How can a nanobody grip a mostly helical surface where nonpolar and aromatic side chains lie among charged ones? It has to cover the greasy parts without burying charges that lack a partner. That is the problem posed by this site on a chemoreceptor zinc-binding domain-containing protein from Gammaproteobacteria.

Target sequence: MANKAFFMLRLNDHIQYLRKMDAALKSESDFLGSTHQDCKLGKWIYGEALDEIAALQDYAKAKAIYDSMLGPHEQFHAAGHKALECKKVGNEAGAQAAMTEMHILSNTLTTKLLELDKLS

Starting nanobody: QVQLQESGGGLVQPGGSLRLSCAASGFTLRDFLSYWVRQAPEKGLEWVSTILRYRNKTYYKDSVKGRFTVSRDNAKNTLYLQMNSLKPEDAAQYYCAADGVSGGRLLDYRGQGTQVTVSS

Here is the predicted structure of the unmutated complex.
Amino acid sequence: MANKAFFMLRLNDHIQYLRKMDAALKSESDFLGSTHQDCKLGKWIYGEALDEIAALQDYAKAKAIYDSMLGPHEQFHAAGHKALECKKVGNEAGAQAAMTEMHILSNTLTTKLLELDKLS
Amino acid sequence: QVQLQESGGGLVQPGGSLRLSCAASGFTLRDFLSYWVRQAPEKGLEWVSTILRYRNKTYYKDSVKGRFTVSRDNAKNTLYLQMNSLKPEDAAQYYCAADGVSGGRLLDYRGQGTQVTVSS
Repeated sequence: MANKAFFMLRLNDHIQYLRKMDAALKSESDFLGSTHQDCKLGKWIYGEALDEIAALQDYAKAKAIYDSMLGPHEQFHAAGHKALECKKVGNEAGAQAAMTEMHILSNTLTTKLLELDKLS
Repeated sequence: QVQLQESGGGLVQPGGSLRLSCAASGFTLRDFLSYWVRQAPEKGLEWVSTILRYRNKTYYKDSVKGRFTVSRDNAKNTLYLQMNSLKPEDAAQYYCAADGVSGGRLLDYRGQGTQVTVSS
């Protein structure tokens, strides 16, 4: 069904953002990050995501997974911004802690998108 | 003052019909993904049917497909569930609900429910 491709697209969007952030944290680009609402995954979450998960057989189950992504997604962006800020002022220990949190939250988001994909 | 108010429940014989209504006030229903859930005394909350925002695309739990029709009247700001060929297993408290996102914030509205009883 067409809905399977949409959730894999969202996972790819997230991974591309993570790659840009990782490059910026290595001083390999000028990427400054974005708000959680302005990245591609965020635009989907706060845009058409509800309409897309409504096509799944169990909206209540799909909605619970969707709801559980919102906090971790915002926290993922916050961790990335914190890592950039720490790098800017030379706080290497703070940068590494924030980067670890960012990657943990990224894994959480990946798991949630895969759970939605399994419902499609 | 946001409110969803269900009505139209009652007692019917197997094979009978009921039309549930859900009048929304304090917000514009077409801006939200609108849906029906139900709860029988010995069961958890069960999703029944959804209608998408702005469009009349609809989705149904498999066990009610062909018997139930969800619709929305934007002029009356009201969601409907037409229930035909009712079975004893359809007896439940029926709730309408509306989910949306505005400004990065999840907005979830719920009604108080209306009882549907199917006597054998």

All structures are computed, and each change in binding reflects how a structure prediction model rates that variant's interface, with nothing measured. Each candidate is built on and compared with the baseline, the best design so far. Numbering is sequential along each chain and follows no antibody scheme.

## Candidate 1

What does G104S, which adds a hydroxyl to the CDR3 loop, do?

Result: Predicted binding is about the same, and the baseline stays. Binder Gly104 only grazes target Gln37 and Tyr46, whereas serine rests against both and hydrogen bonds to Gln37. That bond may simply replace one to water.

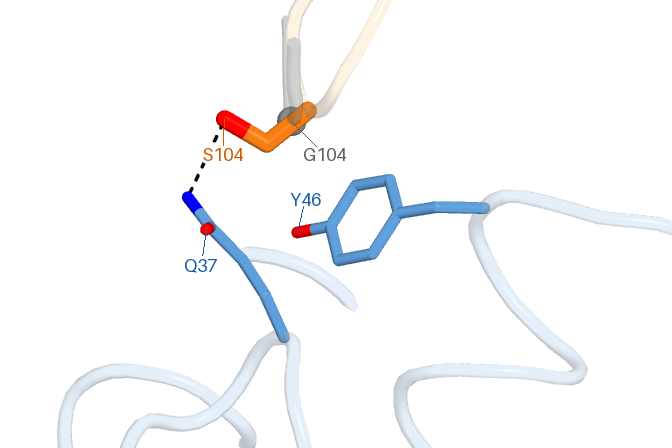
G104S beside target Gln37 and Tyr46, with the old side chain gray, the new one orange and target residues blue. The close-ups each come from a single predicted structure, whose polar contacts are dashed; the discussion ignores those that don't recur across predictions.

## Candidate 2

How does T50F/R53K/D108W, spanning CDR2 and CDR3, fare?

Result: It ranks lower. In the baseline, binder Arg53 hydrogen bonds to the backbone of target Gly47 and forms a salt bridge with Asp51, binder Asp108 pairs with target Lys63, and binder Thr50 skims target Ala54 and Tyr59. The candidate cannot be placed reliably, so disrupted charge pairs and added bulk are both possible causes.

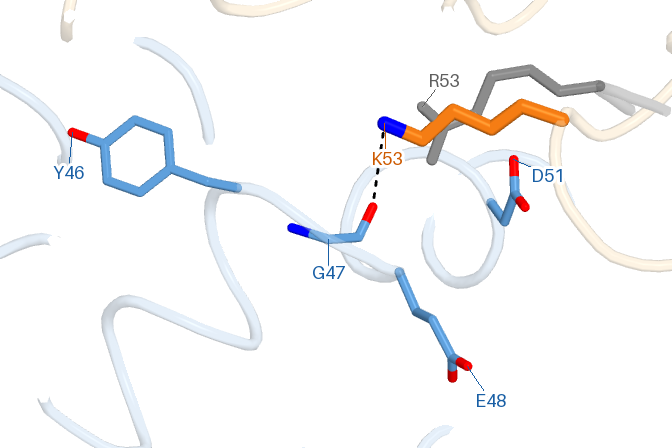
R53K with target Tyr46, Gly47, Glu48 and Asp51.

## Candidate 3

What follows from L33W/Y59K/G104R, one substitution in each CDR?

Result: Predicted binding is weaker, with no dependable pose. Binder Leu33 normally nestles against target Leu50, Ala54 and Tyr59, while the binder's own Tyr59 covers target Ala54 and Ala55. Tryptophan may crowd this nonpolar patch and lysine may suit it poorly, though Arg104 could also contribute.

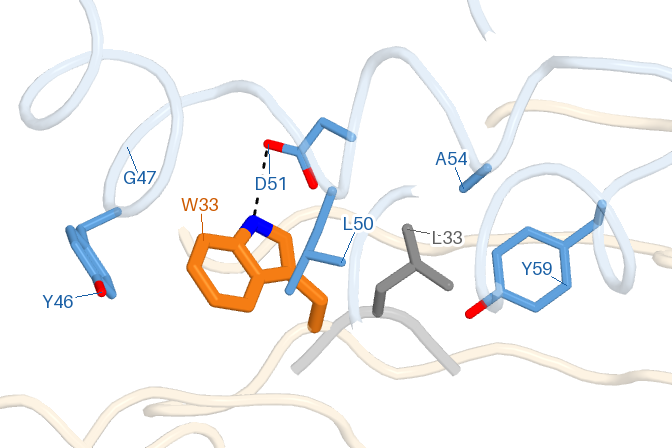
L33W among target residues including Leu50, Ala54 and Tyr59.

## Candidate 4

How do the branched side chains of L33V/G100V/G104L perform?

Result: The candidate underperforms in silico, and its placement is uncertain. Valine shortens the reach of binder position 33. The two CDR3 glycines, which lightly brush target Leu50 (from position 100) and Gln37 and Tyr46 (from 104), give way to residues that may restrict the loop's shape.

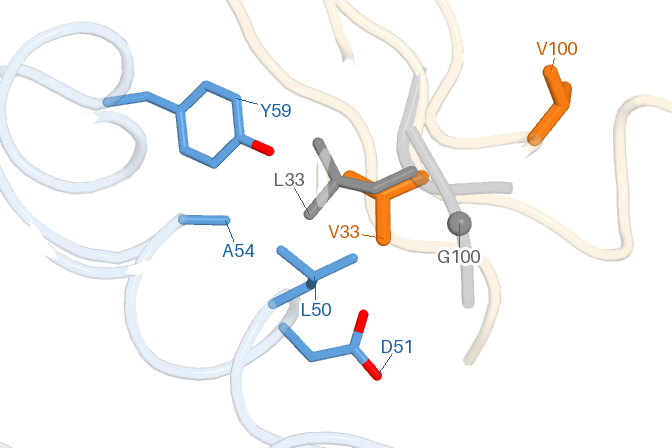
L33V/G100V laid onto the baseline pose, near target Leu50, Asp51, Ala54 and Tyr59.

## Candidate 5

What about L33Y/L52R/Y59N in CDR1 and CDR2?

Result: This set is expected to hurt. It replaces binder Leu52, which lies against target Asp51, along with two residues covering the patch around target Ala54. More polar side chains may fit that surface less well, but no trustworthy pose shows how.

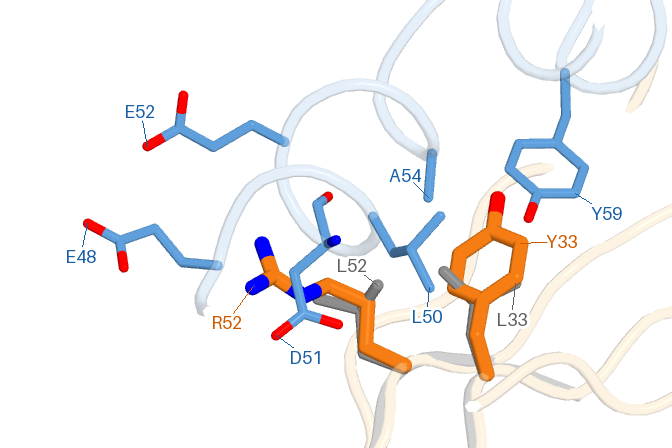
L33Y/L52R laid onto the baseline pose, near target Leu50, Asp51, Ala54 and Tyr59.

## Candidate 6

What happens when L33F/L106Y turns two leucines aromatic?

Result: The design ranks lower and has no clear docking position. Binder Leu33 sits on the patch around target Ala54, and binder Leu106 in CDR3 meets target Leu70. Rigid rings may be too bulky at either place.

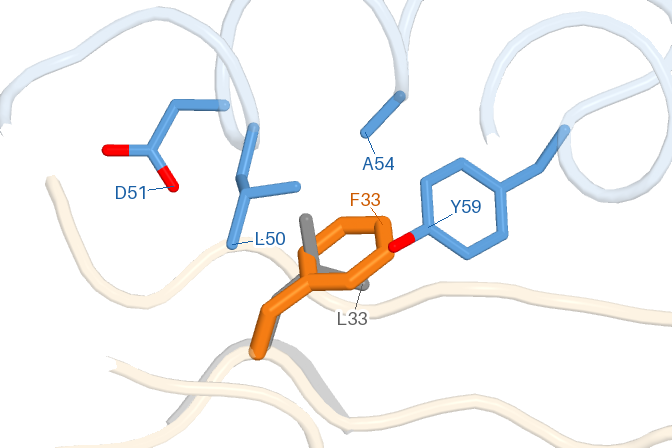
L33F laid onto the baseline pose, near target Leu50, Asp51, Ala54 and Tyr59.

## Candidate 7

How does D31T/Y54F/G104S, touching all three CDRs, compare?

Result: It outperforms the starting design by a wide margin in silico and becomes the baseline. Binder Tyr54 has no lasting contact, but Phe54 leans on target Glu48 and hydrogen bonds through its backbone to Asp51. Binder Ser104 now hydrogen bonds to target His36, Tyr46 and Glu74. Binder position 31 has no steady partner before or after.

Elsewhere, binder Arg53 adds packing against target Leu50 and Asp51 and a backbone hydrogen bond to Asp51, while binder Trp47 and Tyr59 give up some contacts. Since G104S alone changes little, the gain seems to need at least one companion substitution, perhaps to seat the loops differently.

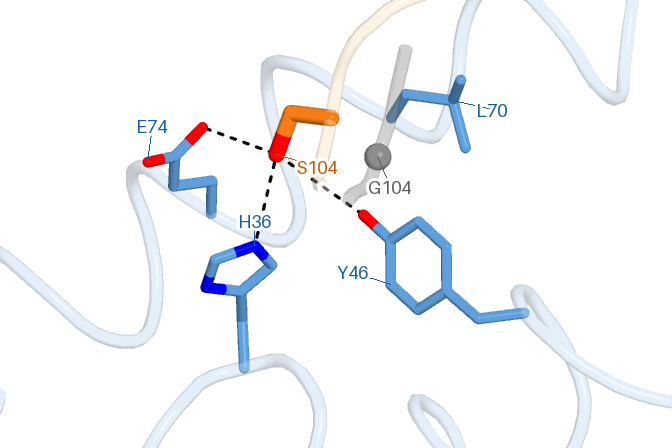
G104S with the old binder laid onto the new pose, near target His36, Tyr46, Leu70 and Glu74.

## Candidate 8

What is the effect of F54Y/S104R?

Result: Predicted binding is much weaker, and no reliable complex emerges. The binder ring beside target Glu48 regains its hydroxyl, and a long cation replaces the serine bonded to target His36, Tyr46 and Glu74. This pair alone cannot separate the two effects.

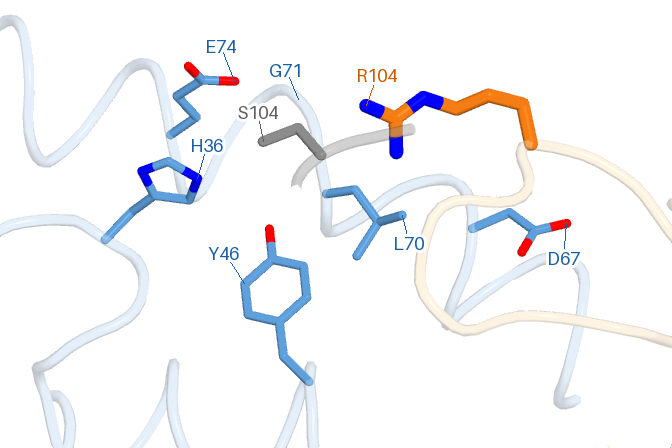
S104R laid onto the baseline pose, near target His36, Tyr46 and Glu74.

## Candidate 9

Where does K57T/G103W, in CDR2 and CDR3, rank?

Result: It ranks lower. Binder Gly103 makes a backbone hydrogen bond to target Tyr46, which tryptophan trades for packing against Gln37. Binder position 57 loses only a faint touch on target Asn3, so the missing hydrogen bond is a plausible cause.

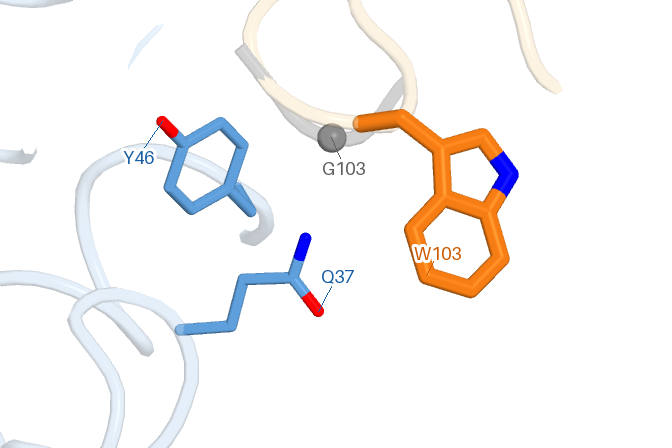
G103W with target Gln37 and Tyr46.

## Candidate 10

What does F32Y/S104G, in CDR1 and CDR3, bring?

Result: It is expected to hurt greatly, and the pose becomes uncertain. Binder Phe32 has no steady target contact, whereas glycine at 104 removes the hydroxyl from a residue bonded to target His36, Tyr46 and Glu74. That loss is the likelier explanation.

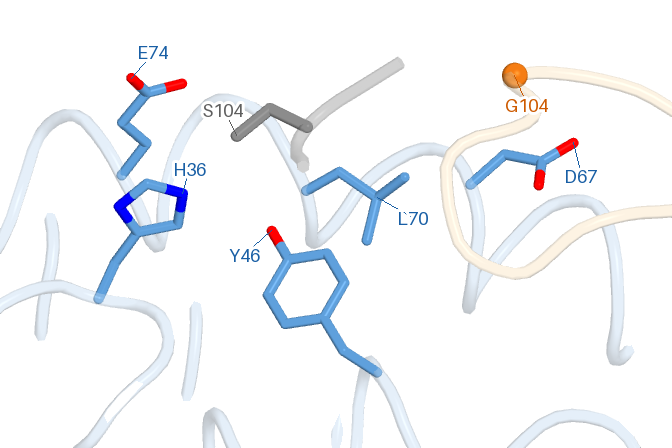
S104G laid onto the baseline pose, near target His36, Tyr46 and Glu74.

## Candidate 11

How does the design respond to Y35K/F54L, in CDR1 and CDR2?

Result: It underperforms severely in silico. Binder Tyr35 normally rests on target Tyr59, and binder Phe54 on target Glu48. Lysine and leucine may not reproduce these broad ring surfaces, although the candidate cannot be placed well enough to tell.

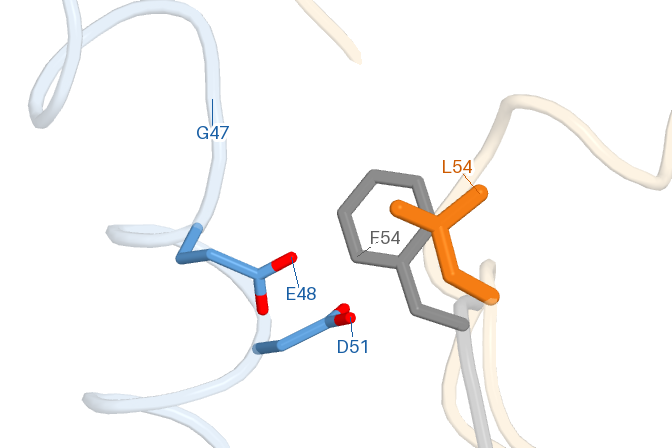
F54L with target Gly47, Glu48 and Asp51.

## Candidate 12

What does S104R do by itself?

Result: The candidate ranks far lower, without a credible pose. Arginine is probably too long for the space serine occupies between target His36, Tyr46 and Glu74, despite the nearby negative charge. This substitution would be enough to account for candidate 8.

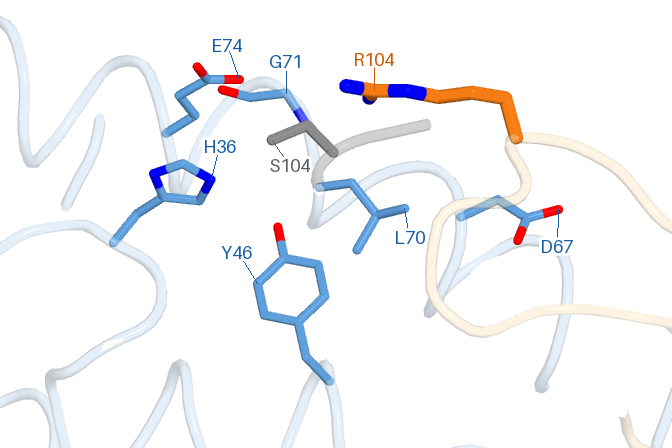
S104R laid onto the baseline pose, with target His36, Tyr46, Asp67, Leu70, Gly71 and Glu74.

## Candidate 13

What comes of L33N/D99K/D108R, which reverses two CDR3 charges?

Result: Predicted binding is far weaker, and the arrangement is unresolved. In the baseline, binder Asp99 hydrogen bonds to target Tyr59 and lies against Lys63, while binder Asp108 forms a salt bridge with that lysine. Two cations could repel it, even if Arg108 suits nearby target Asp67. Asn33 also makes a nonpolar binder contact polar.

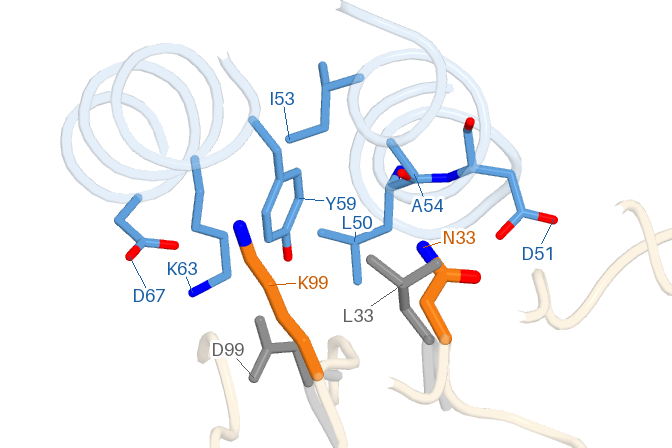
L33N/D99K laid onto the baseline pose, near target Ala54, Tyr59, Lys63 and Asp67.

## Candidate 14

How does F32Y/L106A, in CDR1 and CDR3, turn out?

Result: Predicted binding is stronger, and both substitutions enter the baseline. Binder position 32 still has no steady contact. Binder Leu106 presses on target Asp67 and Leu70, whereas alanine only skims them and Lys63.

Binder Val101 now reaches target Leu70, and binder Ser104 settles against target Glu74 while losing its bonds to His36 and Tyr46. The smaller residue may let CDR3 repack, but neither substitution is tested alone. The tolerance of Tyr32 here also points toward S104G as the problem in candidate 10.

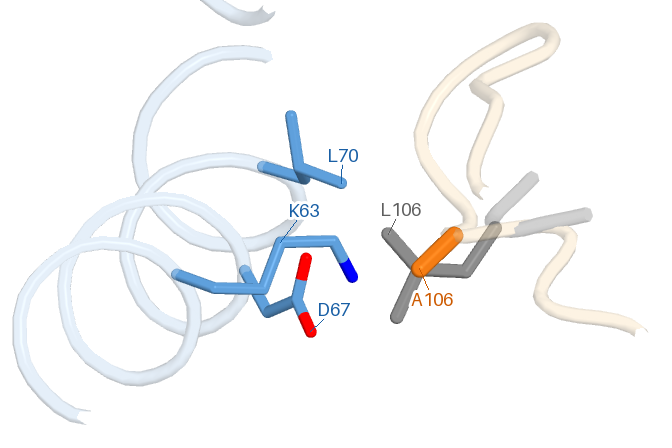
L106A with target Lys63, Asp67 and Leu70.

## Candidate 15

What changes with Y35V/T50H, in CDR1 and CDR2?

Result: The design ranks much lower. Binder His50 packs against target Ala54 and Tyr59 and hydrogen bonds to the Ala54 backbone, which is more than threonine offers. However, binder Val35 scarcely reaches target Tyr59, and the pose shifts.

Binder Gly103 loses its bond to target Tyr46, and binder Ser104 its hold on target Glu74. These losses apparently outweigh the new contacts, including a salt bridge from binder Asp99 to target Lys63.

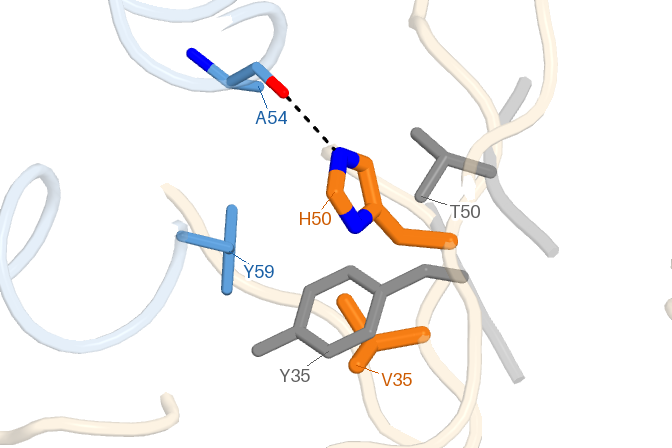
Y35V/T50H with target Ala54 and Tyr59.

## Candidate 16

What does L107Q in CDR3 do?

Result: It is expected to help and joins the baseline. Neither side chain touches the target steadily, so direct contacts do not explain the gain. Binder Val101 gains packing against target Tyr66, and binder Ala106 against target Asp67, which suggests an effect on loop shape.

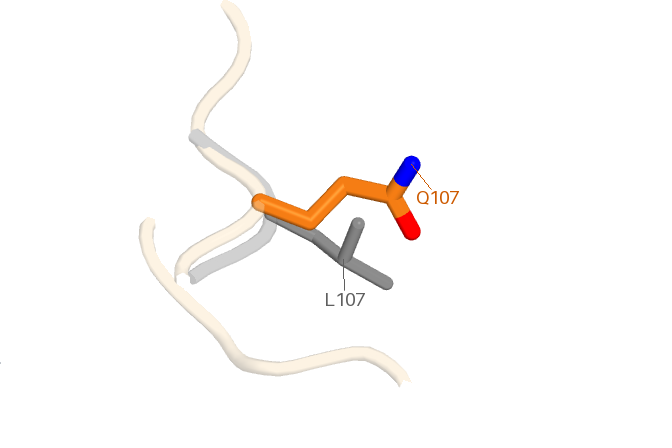
L107Q, with no target residue near enough to be drawn.

## Candidate 17

How does R55K, exchanging one CDR2 cation for another, fare?

Result: It ranks about level, so the baseline keeps arginine. Binder Arg55 forms a salt bridge with target Glu48, while lysine makes no lasting contact. The bridge therefore seems to add little.

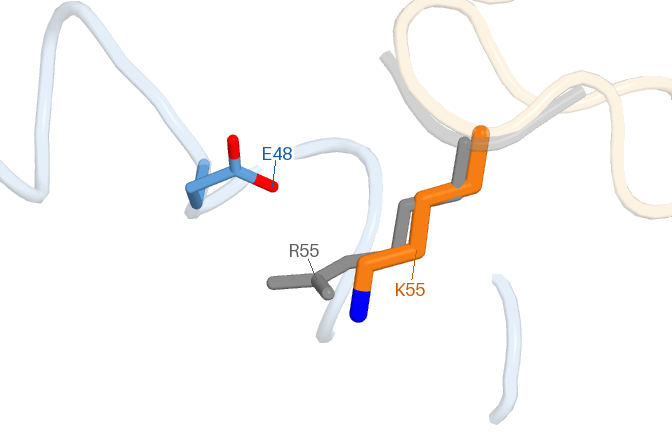
R55K with target Glu48.

## The overall best

Candidate 16 is the best design, carrying D31T/F32Y/Y54F/G104S/L106A/L107Q. It ranks far higher than the start, and its interface is predicted with confidence.

Final nanobody: QVQLQESGGGLVQPGGSLRLSCAASGFTLRTYLSYWVRQAPEKGLEWVSTILRFRNKTYYKDSVKGRFTVSRDNAKNTLYLQMNSLKPEDAAQYYCAADGVSGSRAQDYRGQGTQVTVSS

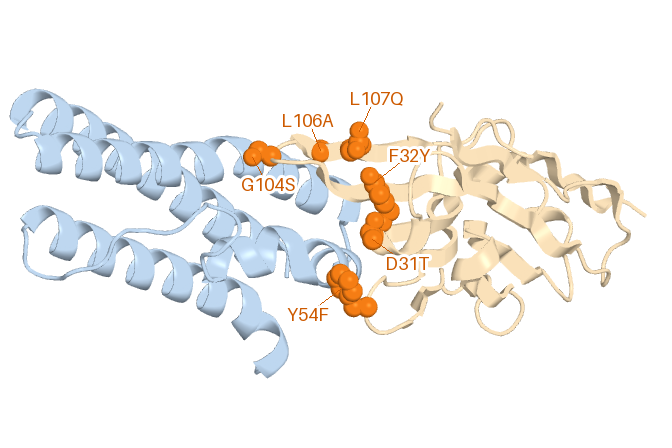
The whole final complex, with the target pale blue, the binder pale orange and side chains that differ from the start as orange spheres.

## What does this target want from a binder?

The predictions favor nonpolar and aromatic cover for target Ala54, Ala55 and Tyr59, supplied by binder Leu33, Tyr35 and Tyr59. Around target Glu48 and Asp51, they favor binder Arg53 for its salt bridge and hydrogen bonds, flanked by the hydrophobic Leu52 and Phe54. Binder position 55 accepts arginine or lysine.

In CDR3, they favor acidic Asp99 and Asp108 near target Lys63, and nonpolar Val101 against target Tyr46, Tyr66 and Leu70. The preferred loop also has glycine at 103 and a small hydroxyl side chain at 104, facing target His36 and Glu74, though that serine ranks higher only alongside D31T/Y54F. A small Ala106, tested together with Tyr32, and a polar Gln107 complete it.

The predictions argue most directly against arginine at binder position 104. They also disfavor sets that replace binder Leu33 or Tyr35, enlarge Gly100 or Gly103, or reverse the CDR3 acidic charges, although none of those substitutions is tested alone. New contacts are best avoided when they come at the cost of the hydrogen bonds that appear to position CDR3 and pull it away from target Glu74.